Designing an antibody Fv against a DUF4880 domain-containing protein

The binder covers a largely helical surface on a DUF4880 domain-containing protein from Pseudomonadota. The site runs from the end of one helix through a short, proline-containing loop and along the next helix, mixing charged and nonpolar side chains.

Target sequence: MTGSGQDNGAGEGAQNTPKDDAVWQIALDWVMRQHEQPLDADGVADLRTWLDAASAHREAYEQALQVWRLTGAKPSSAD

Starting heavy-chain and light-chain sequences: VH: QVQLVQSGAEVKKPGASVKVSCKASGYDFIDSNLHWVRQAPGQGLEWMGYISPEFGTPKYNEKFRGKATMTSDTSASTAYMELSSLRSDDTAVYYCARNEPFRFSLDYWGQGTTVTVSS VL: DIVMTQSPSTLSASVGDRVTITCKASQDVKKFLAWYQQKPGKAPKLLISDGNKLQSGVPSRFSGSGSGTEFTLTISSLQPDDFATYFCQQEHKDPLTFGQGTKLEIK

Residues are numbered sequentially along each chain, not by an antibody convention. All structures and changes in binding here are computed predictions that no experiment has confirmed.

1. Q: What does heavy-chain Y50D, in CDR-H2, do to the starting design? A: Predicted affinity decreases. Tyr50 rests against target Pro38 and hydrogen-bonds to the backbone of target Leu39, whereas the mutant cannot be placed reliably on the target. A short, charged aspartate probably cannot supply the ring's surface or the hydroxyl's reach. Tyr50 stays.

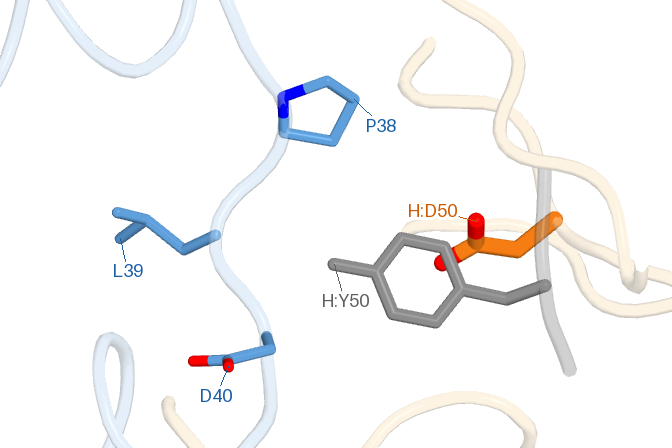
Heavy-chain Y50D beside target Pro38, Leu39 and Asp40, with the old side chain gray, the new one orange and target residues blue. Each close-up shows one of several predicted models, with close polar atoms joined by dashes; the text follows the consensus of the predictions, so the two can differ.

2. Q: How do heavy-chain F104Y in CDR-H3 and light-chain D94R in CDR-L3 fare together? A: The pair is predicted to be deleterious. Heavy-chain Phe104 lies against target Asp40, Ala41 and Val44, and light-chain Asp94 sits close to the similarly charged Asp40. Arginine looks like a natural partner for that acid, yet no dependable binding arrangement emerges. Either replacement could be responsible, and neither is kept.

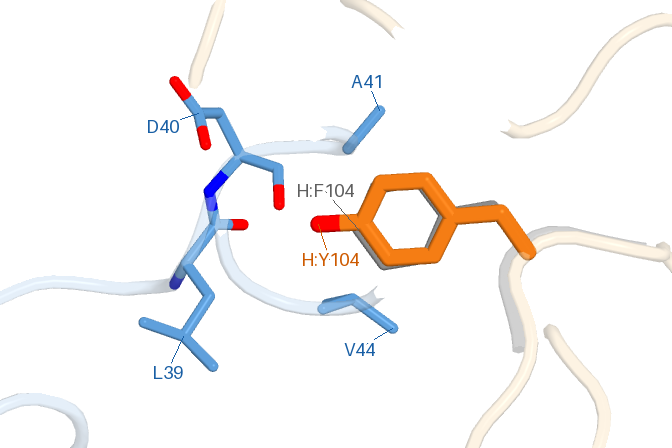
Heavy-chain F104Y, laid onto the earlier design's pose, near target Asp40, Ala41 and Val44.

3. Q: What follows from heavy-chain F55H in CDR-H2? A: It is predicted to be neutral. Phe55 contacts target Gln34 and His35, while histidine hydrogen-bonds to the Gln34 backbone and leans on target Gln37 and Pro38. Meanwhile heavy-chain Thr57 loses its packing with Pro38, as does light-chain Asp94 with target Asp40. Gains and losses may cancel, and Phe55 remains.

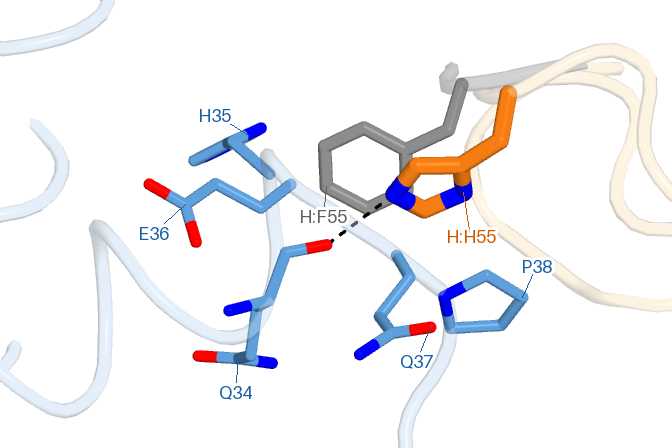
Heavy-chain F55H with target Gln34 through Pro38.

4. Q: Does light-chain E91D, in CDR-L3, change anything? A: Predicted affinity stays about the same. Glutamate and aspartate both only graze target Ala41, so shortening the side chain while preserving its charge seems to disturb little. Glu91 is retained.

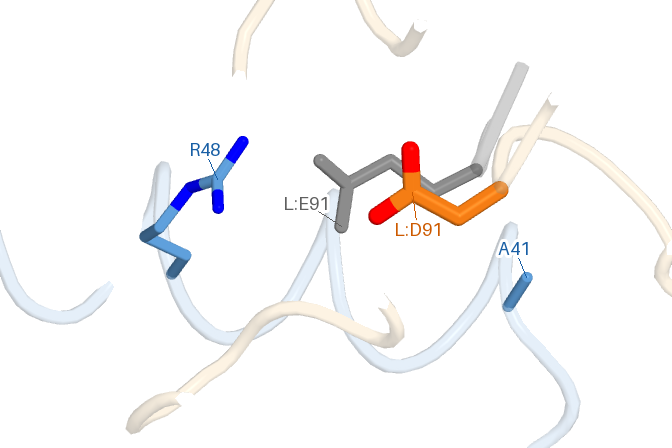
Light-chain E91D near target Ala41 and Arg48.

5. Q: What about light-chain E91I at the same position? A: This mutant is less likely to bind, by the model, and is set aside. Its placement on the target is uncertain, which glutamate's faint contact with target Ala41 does not explain. Since aspartate is tolerated, the charge or polarity may matter, perhaps by supporting the antibody's own loops.

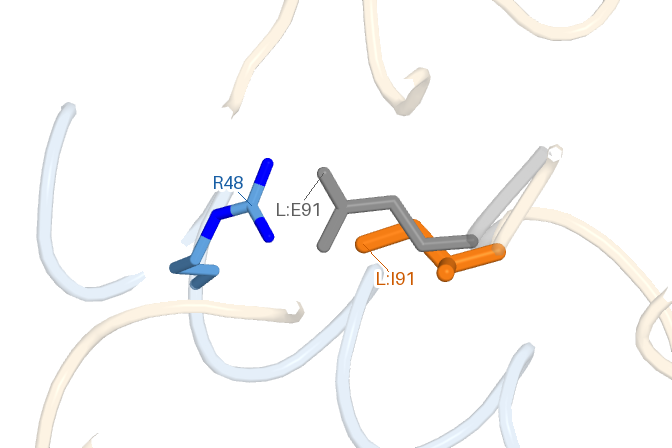
Light-chain E91I, superimposed on the earlier design's pose, with target Arg48.

6. Q: What is the effect of combining heavy-chain F55L with light-chain H92I in CDR-L3? A: The mutant is expected to be a weaker binder. Beforehand, heavy-chain Phe55 meets target Gln34 and His35, and light-chain His92 makes a backbone-to-backbone hydrogen bond with target Asp42. Afterward, the complex is too uncertain to read. Losing the phenyl ring or adding a branched isoleucine could each be costly, but their effects cannot be separated. Both are dropped.

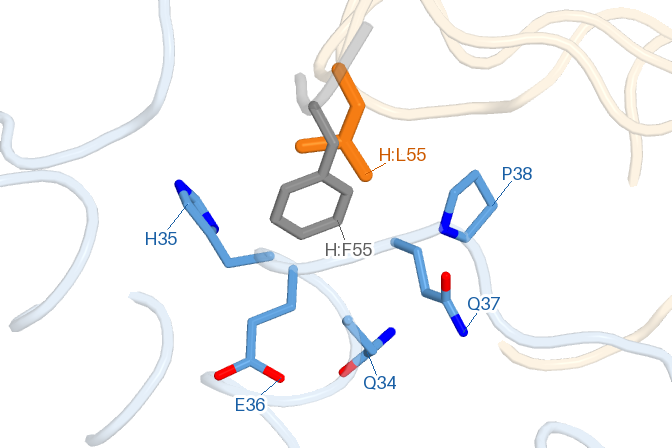
Heavy-chain F55L beside target Gln34 through Pro38.

7. Q: How does heavy-chain F102L, in CDR-H3, fare? A: Predicted affinity increases. Phe102 presses against target Leu47, Arg48, Leu51 and Tyr61, and its backbone hydrogen-bonds to Arg48. Leucine only brushes those residues, along with target Gln34 and Val44. Heavy-chain Phe55 trades target Gln34 for Glu36, and heavy-chain Tyr50 loses its hold on target Pro38 and Leu39. A smaller nonpolar group may fit this helical patch more comfortably, though the contacts alone do not account for the gain. This becomes the best design so far.

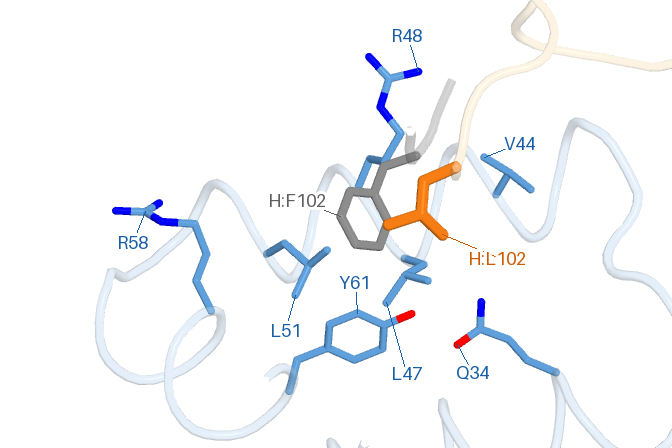
Heavy-chain F102L among target Gln34, Val44, Leu47, Arg48, Leu51 and Tyr61.

8. Q: With heavy-chain Leu102 in place, what does heavy-chain T57K in CDR-H2 do? A: It is predicted to be deleterious. Thr57 scarcely reaches target Pro38, while lysine lies against it and hydrogen-bonds to the backbone of target His35. Heavy-chain Tyr50 regains its earlier contacts, heavy-chain Phe55 exchanges Pro38 for target Gln34, and light-chain Lys93 stops packing against target Asp42. The rearrangement may cost more than the added hydrogen bonds return. Thr57 stays.

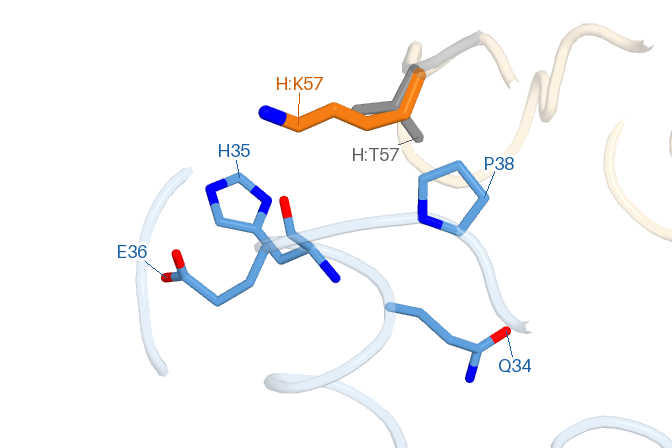
Heavy-chain T57K, with the old binder laid onto the new pose, near target His35 and Pro38.

9. Q: What happens with heavy-chain F55Y? A: Predicted affinity decreases. In the best design so far, Phe55 spans target His35, Glu36, Gln37 and Pro38. Tyrosine hydrogen-bonds to the backbone of target Gln34 but gives up His35 and Glu36. Satisfying the hydroxyl may pull the ring out of a better position, and the replacement is not kept.

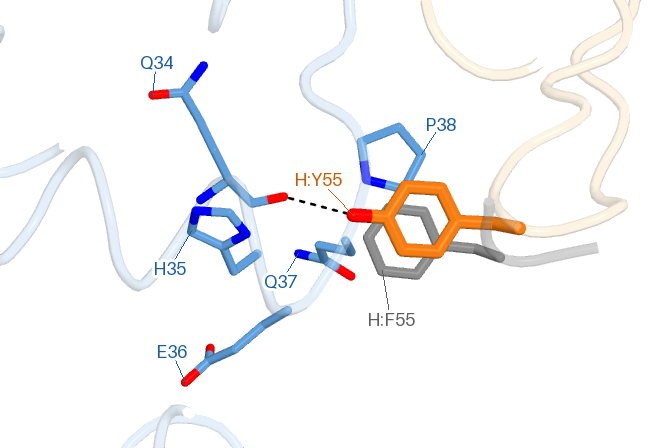
Heavy-chain F55Y alongside target Gln34 through Pro38.

10. Q: What comes of heavy-chain S52V in CDR-H2 together with light-chain F32M in CDR-L1? A: The mutant is far less likely to bind, by the model. Heavy-chain Ser52 sits against target Pro38, and light-chain Phe32 covers target Ala45 and Arg48. No trustworthy complex emerges once both change. Valine might crowd the proline, or methionine might lack the flat face that suits arginine, but neither is tested alone. Both original residues remain.

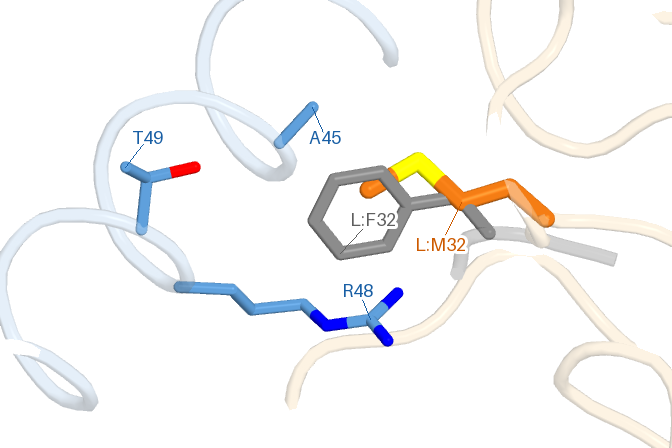
Light-chain F32M with target Ala45, Arg48 and Thr49.

11. Q: How does the design respond to heavy-chain R103I in CDR-H3? A: Predicted affinity decreases sharply. Arg103 lies against target Arg48 despite their shared positive charge, and with isoleucine the binder has no well-defined position. A long, basic side chain may offer packing or loop support that outweighs the repulsion. Arg103 is retained.

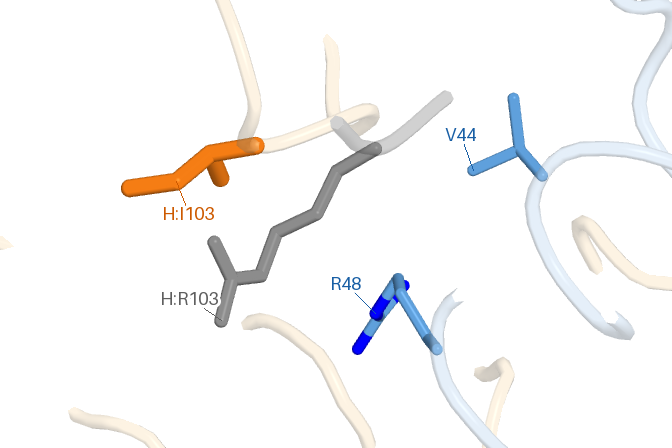
Heavy-chain R103I, overlaid on the earlier design's pose, near target Val44 and Arg48.

12. Q: What if heavy-chain R103E is paired with light-chain D50Q in CDR-L2? A: The mutant is expected to be a much weaker binder and is discarded. Glutamate could in principle attract target Arg48, but glutamine removes the charge behind light-chain Asp50's salt bridge to that same arginine. The resulting complex cannot be modelled with confidence, and the loss cannot be assigned to either replacement alone.

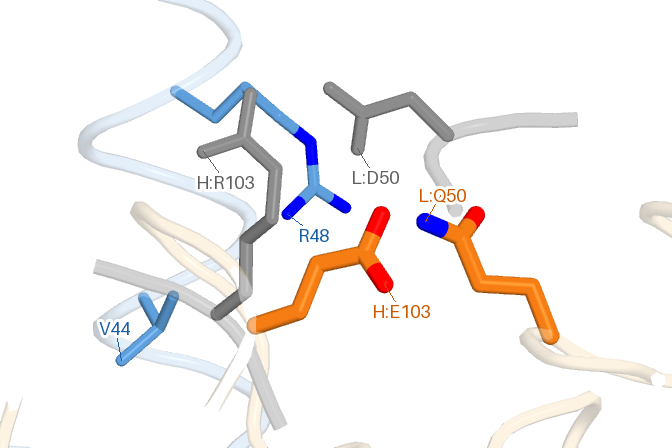
Heavy-chain R103E and light-chain D50Q with target Val44 and Arg48.

13. Q: And heavy-chain R103K? A: It is predicted to be neutral. Lysine rests against target Arg48 as arginine does, with the same proximity of positive charges. This supports the inference that the position suits a long, basic residue. The best design so far keeps Arg103.

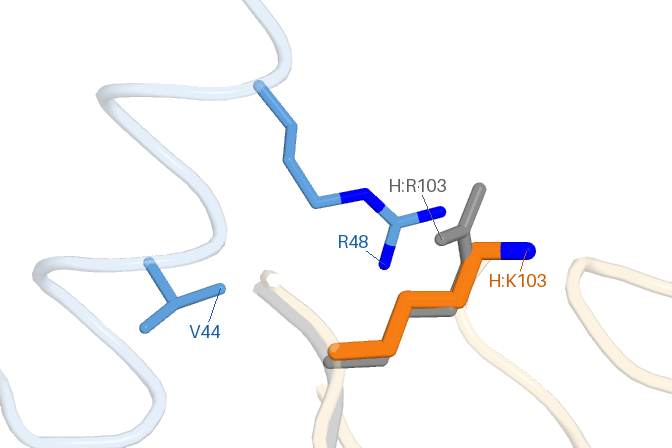
Heavy-chain R103K beside target Val44 and Arg48.

14. Q: What does heavy-chain L102N do? A: The mutant is less likely to bind, by the model. Leucine's light contacts give way to hydrogen bonds with target Gln34 and Tyr61, and light-chain Lys93 switches from packing against target Asp42 to a salt bridge with it. Stripping water from an amide beside target Leu47 and Leu51 may cost more than these bonds repay. Leu102 stays.

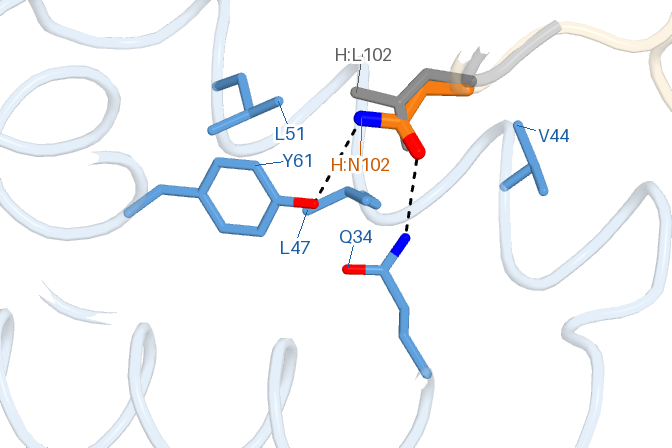
Heavy-chain L102N among target Gln34, Val44, Leu47, Leu51 and Tyr61.

15. Q: What is the result of light-chain H92K? A: The mutant is expected to be a stronger binder. Lysine preserves the backbone hydrogen bond to target Asp42, adds a salt bridge to it and settles against target Ala45. Nearby, light-chain Asp94 gains a hydrogen bond to the backbone of target Ala41. A positive tip on a flexible hydrocarbon stem plausibly suits this neighbouring acid and alanine. Lys92 joins heavy-chain Leu102 in the best design so far.

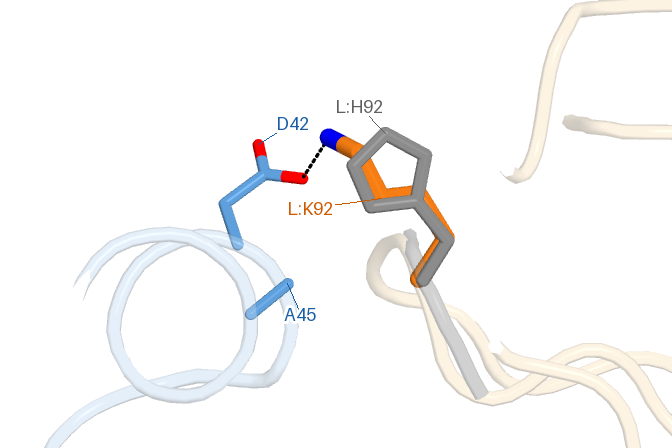
Light-chain H92K with target Asp42 and Ala45.

16. Q: How does heavy-chain F55Y behave in this new background? A: It is again predicted to be deleterious. Tyrosine bonds to the backbone of target Gln34, but of phenylalanine's contacts from target His35 to Pro38, only Pro38 survives. Broad ring contact appears to be worth more here than that hydrogen bond, and Phe55 remains.

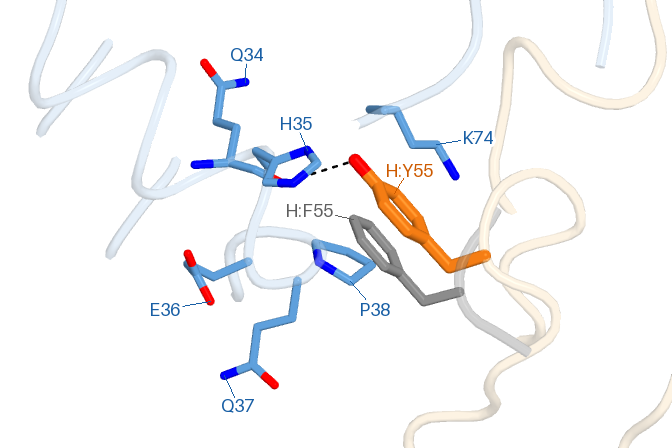
Heavy-chain F55Y with target Gln34 through Pro38 and Lys74.

17. Q: What follows from light-chain E91V? A: Predicted affinity decreases greatly. Glu91 makes only glancing contact with target Ala41 and Arg48, too little to explain why the valine mutant lacks a reliable placement. Taken with the aspartate and isoleucine results, this suggests a preference for an acid over a branched nonpolar residue, possibly to offset nearby positive charge. Glu91 stays.

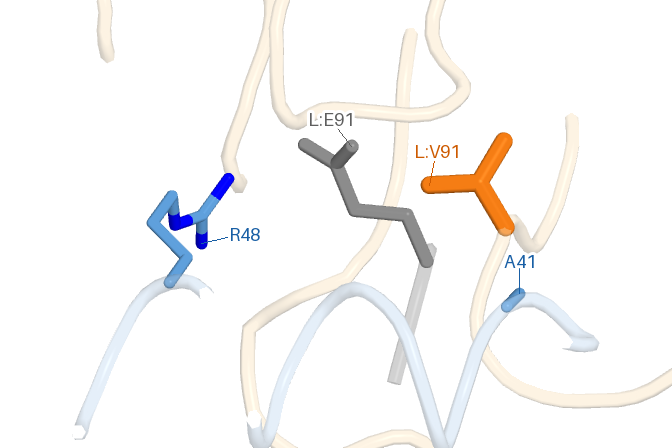
Light-chain E91V near target Ala41 and Arg48.

18. Q: How do heavy-chain N33Y in CDR-H1 and heavy-chain F104M fare together? A: The pair is predicted to be beneficial. Asn33 has no consistent target contact, whereas tyrosine lies against target Pro38 and hydrogen-bonds to the backbone of target Leu39, as heavy-chain Tyr50 does in the starting design. Met104 keeps phenylalanine's contacts with target Asp40 and Ala41 but not Val44, and heavy-chain Lys59 gains a salt bridge to Asp40. A closer fit around the target loop may explain the gain, though neither replacement can be credited alone. Both are kept.

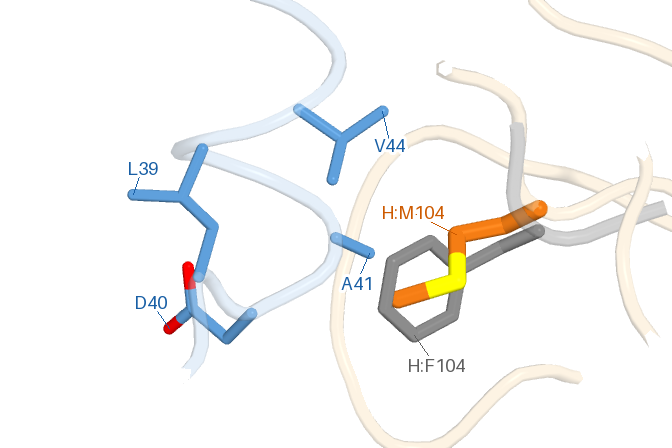
Heavy-chain F104M beside target Leu39, Asp40, Ala41 and Val44.

The best design overall carries heavy-chain N33Y, F102L and F104M with light-chain H92K. It is expected to be a far stronger binder than the starting design, although its interface is predicted with only moderate confidence.

Final sequences: VH: QVQLVQSGAEVKKPGASVKVSCKASGYDFIDSYLHWVRQAPGQGLEWMGYISPEFGTPKYNEKFRGKATMTSDTSASTAYMELSSLRSDDTAVYYCARNEPLRMSLDYWGQGTTVTVSS VL: DIVMTQSPSTLSASVGDRVTITCKASQDVKKFLAWYQQKPGKAPKLLISDGNKLQSGVPSRFSGSGSGTEFTLTISSLQPDDFATYFCQQEKKDPLTFGQGTKLEIK

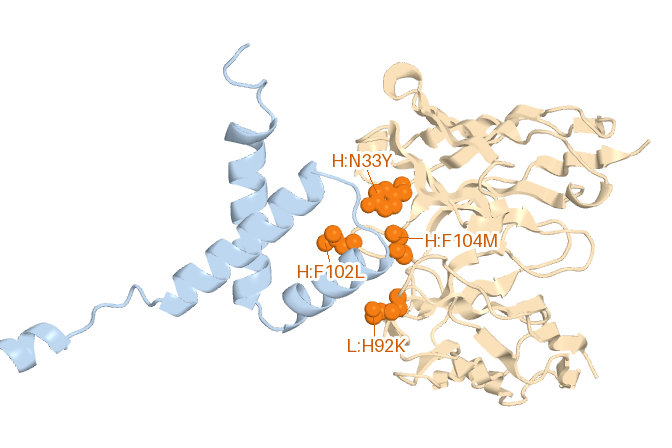
The whole final complex, with the target pale blue, the binder pale orange and the side chains that differ from the start as orange spheres.

Around the target's loop, the predictions favor aromatic rings near Pro38. Heavy-chain Phe55 spans target His35 to Pro38, with the small heavy-chain Ser52 also against the proline, while heavy-chain Tyr33 reaches the backbone of target Leu39. Tyr33 is supported only in combination with heavy-chain Met104, which covers target Asp40 and Ala41. The target's acids are met by lysines: light-chain Lys92 at Asp42, the only one tested individually, along with heavy-chain Lys59 at Asp40 and light-chain Lys31 at Asp52.

Along the helix, the predictions favor nonpolar leucine at heavy-chain position 102 over phenylalanine or asparagine. They also favor keeping the group around target Arg48: a long basic residue at heavy-chain 103, an acid at light-chain 91, and light-chain Phe32 and Asp50, though these last two are changed only in double mutants. They argue against branched nonpolar residues at light-chain 91 or heavy-chain 103, and against tyrosine at heavy-chain 55, lysine at heavy-chain 57 and asparagine at heavy-chain 102, each of which adds hydrogen bonding yet lowers predicted affinity.